The target is Mini-ribonuclease 3 from a Eubacteriaceae bacterium, or possibly one domain of it. The site is a largely helical surface bordered by loops, and the minibinder facing it has 68 residues, with two helices joined by a loop.

Target sequence: MEADIIFNSSAVKADMLNPAQLAYIGDAVYEIYIRNYLLSLGICKSSKLQQEAQLLVKAQTQSKALKIITPLLSEDENKIVLRGRNNKHKNKPQNATVEEYNNATGLEALIGYLYLSKQAEKIDEIINEILINLGKDKI

Starting binder: SSDDDDEEEEEEFADFTNQIKSSVDKEFDKRLDGGPPEVAEELKALVRELFDKMAEKWAEILKARRAS

Co-folded model of the target and the binder:
Amino acid sequence: MEADIIFNSSAVKADMLNPAQLAYIGDAVYEIYIRNYLLSLGICKSSKLQQEAQLLVKAQTQSKALKIITPLLSEDENKIVLRGRNNKHKNKPQNATVEEYNNATGLEALIGYLYLSKQAEKIDEIINEILINLGKDKI
Amino acid sequence: SSDDDDEEEEEEFADFTNQIKSSVDKEFDKRLDGGPPEVAEELKALVRELFDKMAEKWAEILKARRAS
């Protein structure tokens, strides 16, 4: 799993951000972890990497991922997820339900929080659990 | 055959990385419209730095695979 992207020279602190700002950061961090994982499997054609990554980062899949990792969350981590899920946005993806979009935003808010809090080991744990269980479900 | 595949793959990988970097600003404006400008620029700068480091790591992975 990818831990060496924890270097952060920004003064931005997780406690100063709202759930949409956390989800913005988490969207980028999650995608980076997913693509690094796919590269570690030996995928080296960019078109294949794009295809596989899109399947794993879309809101429907992130909603499943949130359900998979919910038992791993502390009370404080679950509060962050809940704040992201309750954040109202105008730009829901056309092919996702409201619940799927809210769940995806909750996951992204948590990932953004953990990244800005320098908790790379927790992110690695979450990503690994997601990937192991998504493989079992045969997407 | 194999030379053509390698060259096309490298161009697609570079295009892919650049597409991710260019979309960062667009996604930010979509999600965070109306926020304070100083915070907005720091968040964008953070994400750009992340993708810059990722592109460096991806290049390292590709080089290691070709060397082995």

All structures and binding outcomes here come from computation rather than measurement. Each round edits the best design so far, called the reference, and is compared with it.

The first round changes binder lysine 30 to glutamate. The loop lysine only grazes target Asn91, and the edit is predicted to improve binding. Glu30 rests against Asn91 and hydrogen-bonds to it, and a negative charge may also suit the neighboring target Lys90. This design becomes the reference.

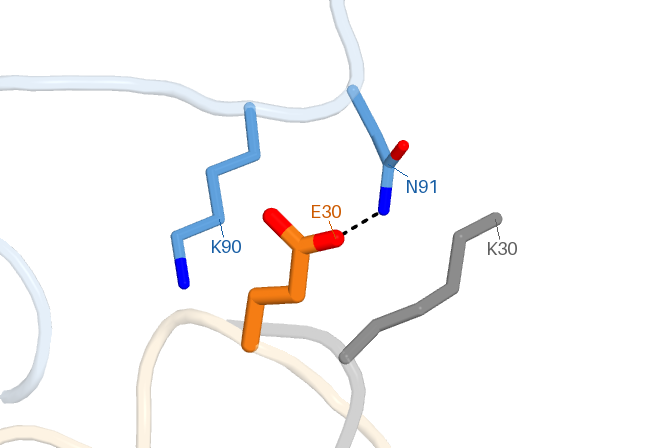
Lysine 30 to glutamate near target Lys90 and Asn91, with the old side chain gray, the new one orange and target residues blue. Here and below, any dashes link polar atoms that lie close in one sampled model; the text follows the consensus of the predictions, so the two can differ.

Next come leucine 43 to lysine and lysine 57 to arginine, both in the binder's second helix. Leu43 nestles among target Val12, Leu17, Gln21, Tyr24 and Ile25, while Lys57 has no lasting partner. The modelled interaction gets much weaker, and the pair is dropped. The variant cannot be placed reliably on the target. Burying a charge in that greasy patch is the likelier cause, though neither edit is tested alone.

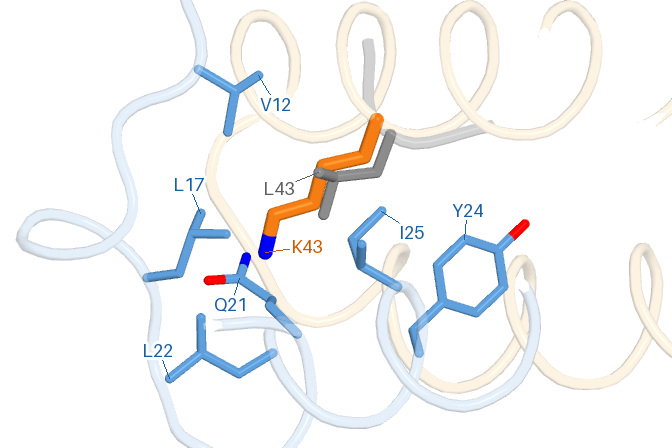
Leucine 43 to lysine, laid onto the earlier pose, with target Val12, Leu17, Gln21, Tyr24 and Ile25.

Round three changes valine 24 to isoleucine, at a first-helix position that brushes target Tyr24. This is computed to be unfavorable, so valine stays. The isoleucine makes the same faint contact, leaving the loss unexplained.

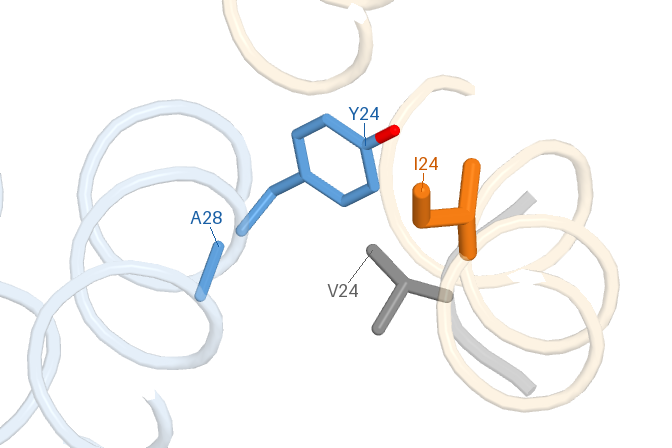
Valine 24 to isoleucine beside target Tyr24 and Ala28.

Round four combines aspartate 25 to glutamate, glutamate 49 to glycine and arginine 65 to tyrosine. Only Arg65, near the binder's end, has a steady contact, a hydrogen bond to the backbone of target Leu39. The set is predicted to impair binding and is discarded. Tyr65 keeps that bond and adds contact with target Gly42 and Cys44, but binder Glu30 and Arg31 lose hydrogen bonds. Those losses, or a helix-loosening glycine, may outweigh the gain.

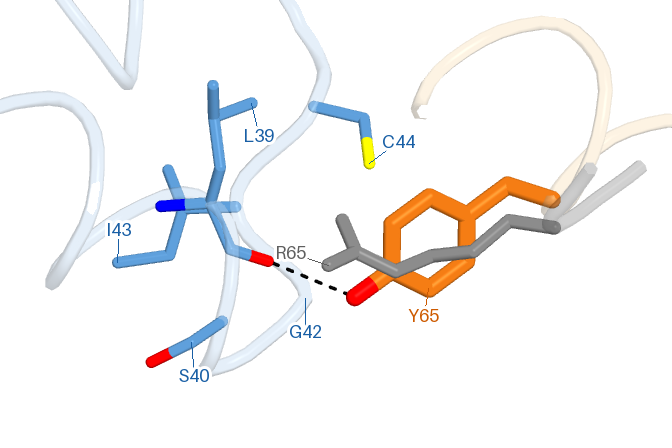
Arginine 65 to tyrosine with target Leu39, Ser40, Gly42 and Cys44.

Glutamate 12 to aspartate, phenylalanine 13 to leucine and leucine 43 to phenylalanine follow. In the first helix, Glu12 skims target Lys45 and Ser46 and Phe13 leans on target Leu49, while Leu43 fills its hydrophobic patch. Predicted binding weakens sharply, and the reference stands. The binder shifts, Leu13 finds no partner, and Phe43 misses target Val12 and Leu17. The ring may fit the patch poorly, although the blame cannot be divided.

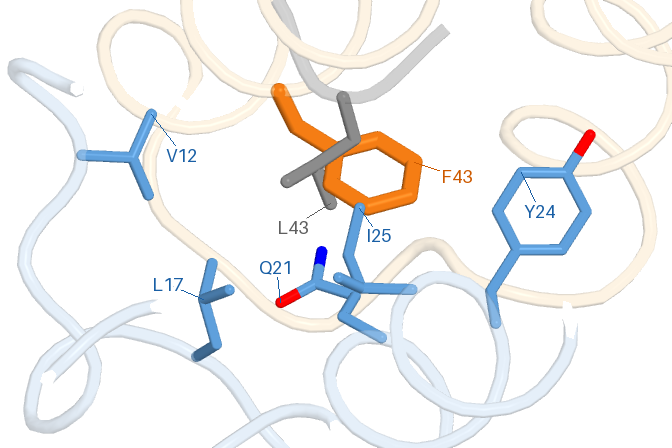
Leucine 43 to phenylalanine among target Val12, Leu17, Gln21, Tyr24 and Ile25.

Round six pairs glutamate 30 to tyrosine with leucine 62 to valine. The old residues contact target Asn91 and Cys44, respectively. The pair is predicted to be about neutral and is not kept. Tyr30 hydrogen-bonds to target Tyr101 instead, and the shorter Val62 hardly reaches Cys44. One polar contact may simply substitute for another.

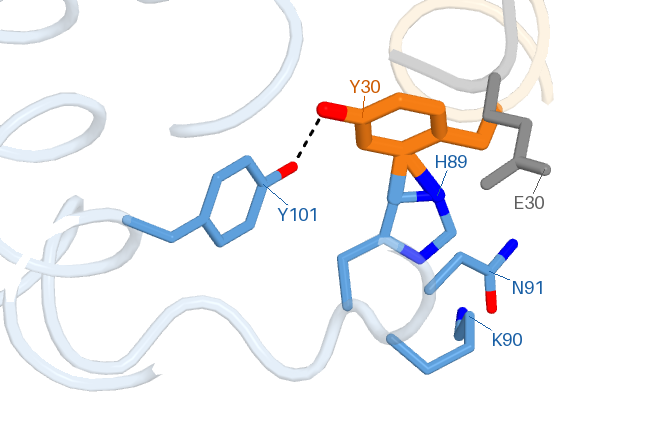
Glutamate 30 to tyrosine with target His89, Lys90, Asn91 and Tyr101.

Round seven makes arginine 31 to glutamine, lysine 44 to glutamate and glutamate 49 to arginine. From the binder's loop, Arg31 lies against target Ala20 and Tyr24, hydrogen-bonds to the Ala23 backbone, and forms salt bridges with Asp27 and Glu108. Binder Lys44 just brushes target Tyr24, and Glu49 has no steady partner. The combination is predicted to be strongly deleterious and is set aside. Arg49 gains a bond to the backbone of target Ser9, but Gln31 retains only glancing contacts. Losing a positive charge beside two target acids is the probable cause, though it is not isolated.

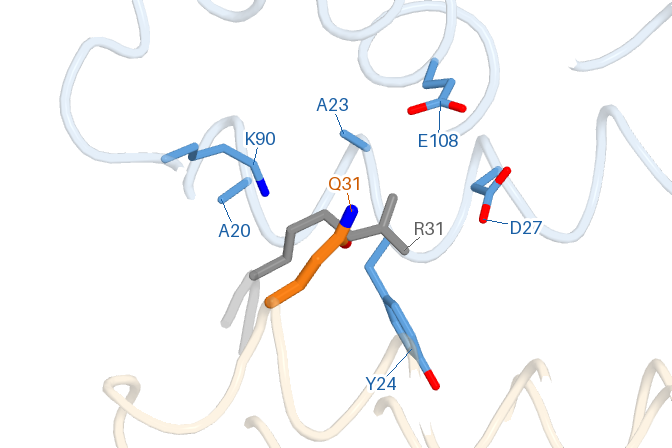
Arginine 31 to glutamine with target Ala20, Tyr24, Asp27 and Glu108.

In round eight the edits are glutamate 12 to leucine, phenylalanine 13 to lysine and glutamate 56 to alanine. Glu12 lightly meets target Lys45 and Ser46, Phe13 contacts target Leu49, and Glu56 has no stable contact. The modelled interaction gets stronger, and all three enter the reference. None of the new side chains holds the target steadily, so the benefit may be indirect: binder Asp15 and Leu62 now engage target Ser46, and binder Arg65 reaches target Gly42.

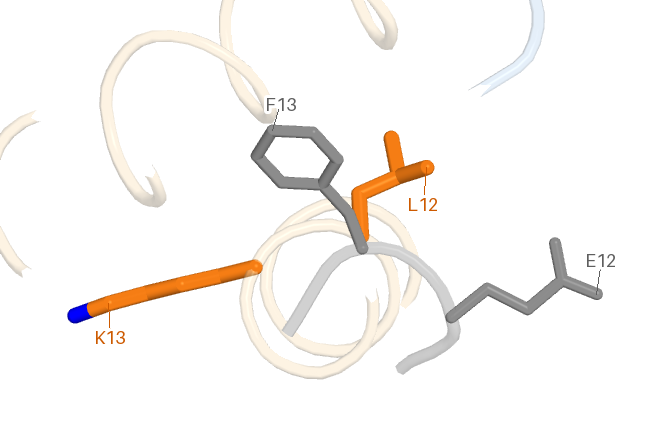
Glutamate 12 to leucine and phenylalanine 13 to lysine, with the old binder laid onto the new pose and no target residue close enough to draw.

Round nine changes isoleucine 20 to glycine and phenylalanine 28 to alanine. Ile20, in the first helix, grazes target Arg35, and the loop's Phe28 has no consistent contact. Together they are computed to be highly unfavorable, and the reference holds. Ala28 meets target Tyr24, but binder Phe16 leaves target Ser46 and Leu49. Removing two bulky side chains may undermine the binder's own structure.

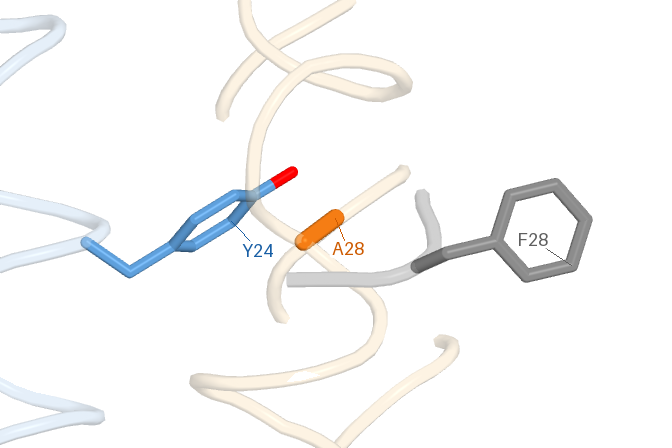
Phenylalanine 28 to alanine near target Tyr24, with the old binder laid onto the new pose.

Isoleucine 20 to glycine then comes alone, removing that light touch on target Arg35. It is predicted to weaken binding, less severely than the pair, and is not adopted. Gly20 contacts nothing steadily, and binder Phe16 and Gln19 both lose target Ser46. Glycine's flexibility may unsettle this stretch of helix.

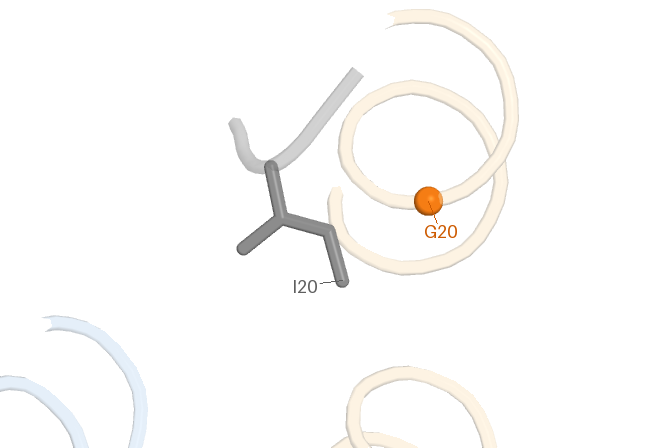
Isoleucine 20 to glycine, with the old binder laid onto the new pose and no target residue in range.

Round eleven changes leucine 32 to valine, where the binder's loop rests on target Tyr24. The edit is predicted to be deleterious, so leucine remains. Val32 contacts target Ala20 and Gln21 instead, and binder Arg31 slips off Ala20 and Tyr24. Leucine's extra length seems to help seat the loop on the tyrosine ring.

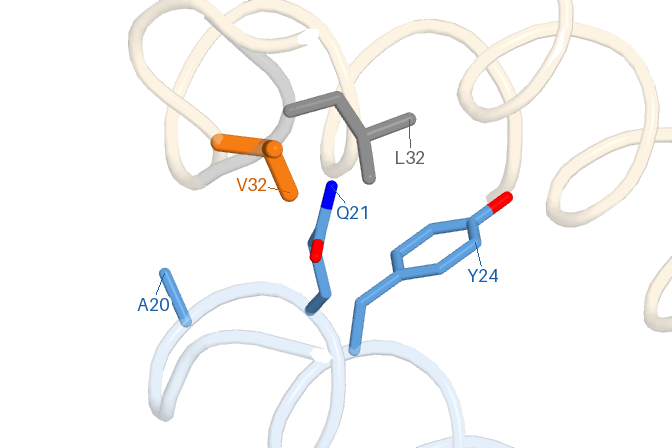
Leucine 32 to valine with target Ala20, Gln21 and Tyr24.

Phenylalanine 16 to serine arrives with arginine 66 to lysine. Phe16, in the first helix, presses against target Ser46 and Leu49, while Arg66 skims target Cys44. The modelled interaction becomes far weaker, and neither edit is kept. Ser16 only brushes target Gln50, Lys66 has no partner, and binder Asp15 and Gln19 lose hydrogen bonds. The missing ring probably matters most, since serine cannot cover the same surface.

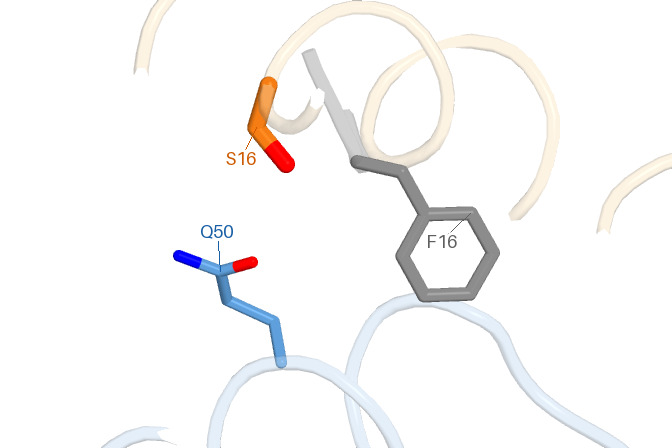
Phenylalanine 16 to serine near target Gln50, with the old binder laid onto the new pose.

Round thirteen joins isoleucine 20 to glycine with serine 23 to arginine. These first-helix residues make only slight contact, with target Arg35 and Glu31 respectively. The pair is predicted to strengthen binding and becomes the reference. Arg23 forms salt bridges with target Asp27 and Glu31, lies against Ala28, and makes a backbone hydrogen bond with Tyr24. Nearby, binder Asp15 pairs with target Arg35. Since the glycine alone was unfavorable, the gain points to arginine, whose reach and charge suit this acidic spot.

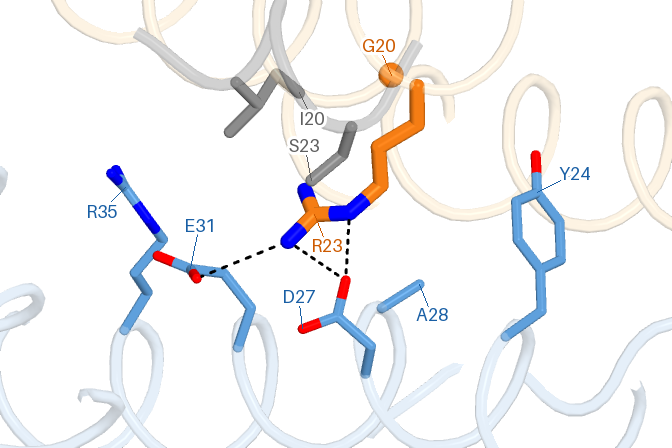
Serine 23 to arginine and isoleucine 20 to glycine, with target Tyr24, Asp27, Ala28, Glu31 and Arg35.

Phenylalanine 28 to alanine now appears by itself, the ring still lacking a steady target contact. This is predicted to impair binding, and phenylalanine stays. Ala28 has no partner either, while binder Gln19, Leu50 and Lys53 change their contacts. The ring may support the binder's shape from within.

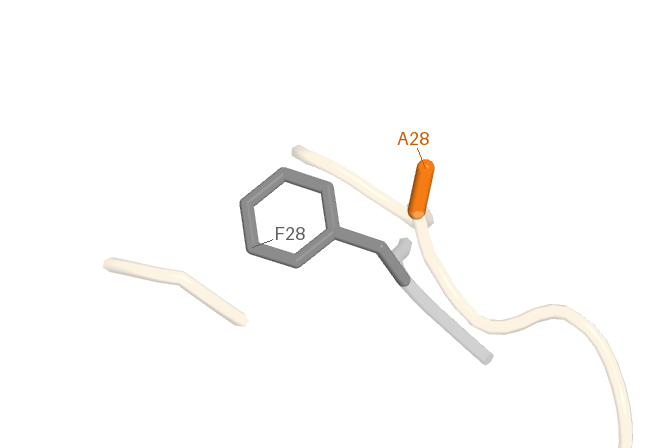
Phenylalanine 28 to alanine, with no target residue near enough to show.

Round fifteen changes glutamate 42 to asparagine, a second-helix position lying against target Val12. Predicted binding is essentially unchanged, as is the reference. Asn42 keeps the contact, suggesting that it needs no charge.

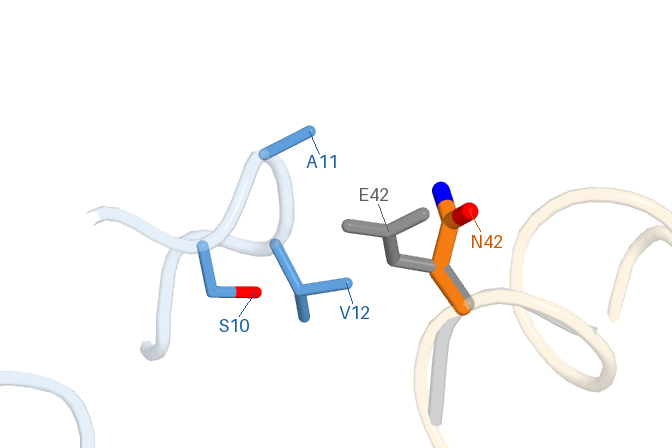
Glutamate 42 to asparagine beside target Ser10, Ala11 and Val12.

Next is phenylalanine 16 to aspartate. In the current reference, the ring sits against target Arg35 and Leu39. The edit is computed to be very unfavorable and is dropped. Asp16 finds no partner, even with the arginine available, and binder Asp15 loses its salt bridge. As with serine, a small polar group appears unable to replace a broad nonpolar face.

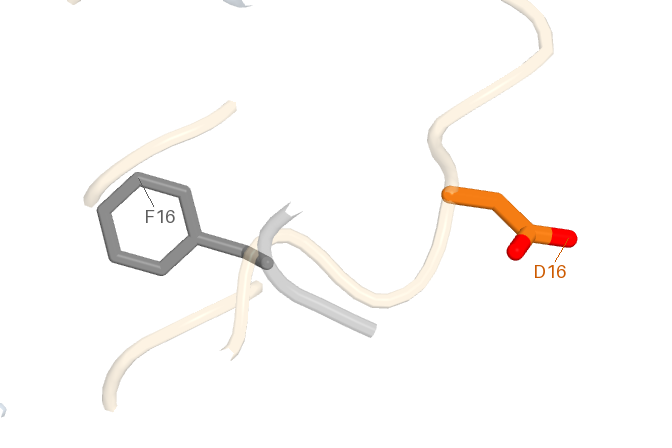
Phenylalanine 16 to aspartate, with the old binder laid onto the new pose and no target residue within reach.

Round seventeen combines glutamine 19 to glutamate with leucine 43 to glutamine. Gln19, in the first helix, lies along target Arg35 and hydrogen-bonds to Gln50, while Leu43 contacts target Val12, Gln21, Tyr24 and Ile25. The pair is predicted to weaken binding greatly and is discarded. The binder shifts, Glu19 keeps only faint contacts, Gln43 meets just target Leu17 and Ile25, and binder Arg23 loses target Asp27. A polar amide probably suits the greasy patch badly, though either edit could contribute.

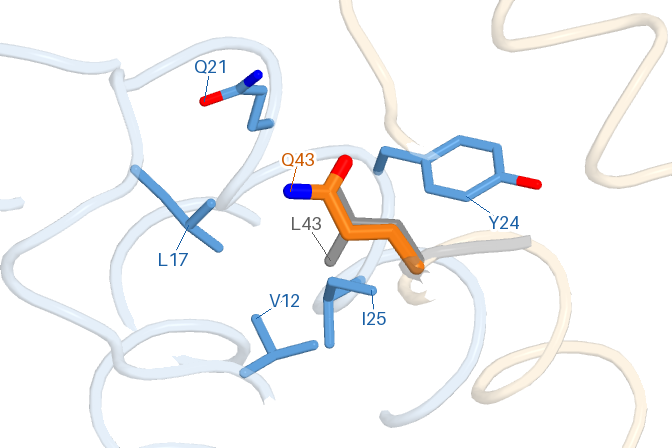
Leucine 43 to glutamine among target Val12, Leu17, Gln21, Tyr24 and Ile25.

Round eighteen makes glutamate 11 to leucine and leucine 62 to valine. The old residues lightly touch target Ser46 and Cys44, respectively. The modelled interaction gets weaker, so the reference stays. Leu11 remains marginal and Val62 settles against Cys44, while binder Gln19 loses its bond to target Gln50. The contacts do not reveal which edit is responsible.

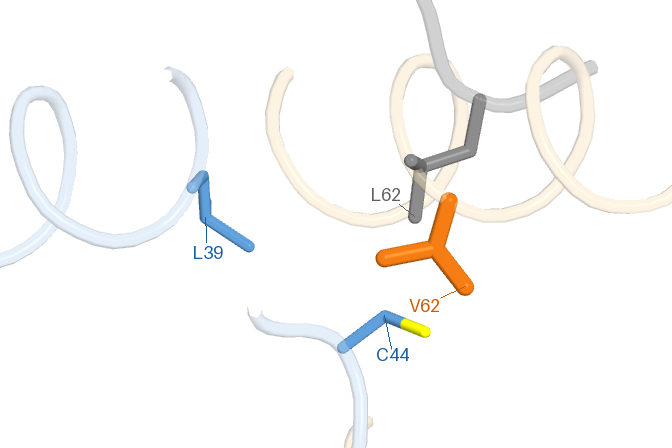
Leucine 62 to valine near target Leu39 and Cys44.

The best design is therefore the one from round thirteen, carrying Leu12, Lys13, Gly20, Arg23, Glu30 and Ala56. It is predicted to bind far better than the start, with a confidently modelled interface.

Final binder: SSDDDDEEEEELKADFTNQGKSRVDKEFDERLDGGPPEVAEELKALVRELFDKMAAKWAEILKARRAS

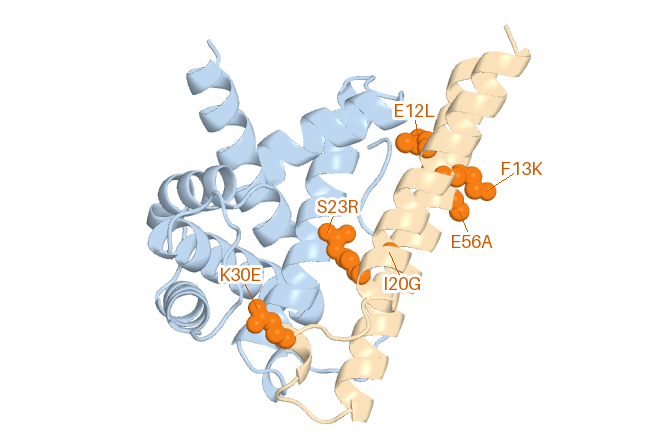
The final complex, with the target pale blue, the binder pale orange and side chains that differ from the start as orange spheres.

For this target, the predictions favor nonpolar anchors with well-placed charges beside them. On the binder, that means Leu43 in the patch around target Val12 and Ile25, Leu32 on target Tyr24, and Phe16 against target Arg35 and Leu39. Binder Leu50, Phe51, Met54 and Trp58 extend the nonpolar face, though no round tests them. Arginines at binder positions 23 and 31 match the acidic surface around target Asp27, and glutamate at 30 suits the target's Asn91 loop, while position 42 tolerates a neutral amide.

The predictions disfavor small polar residues at binder position 16, a shorter side chain at 32, and a larger one at 24. They also argue against trimming Phe28, despite its lack of direct contact, and against Gly20 without Arg23. Replacing Leu43 or Arg31 looks costly too, although that evidence comes only from combined edits.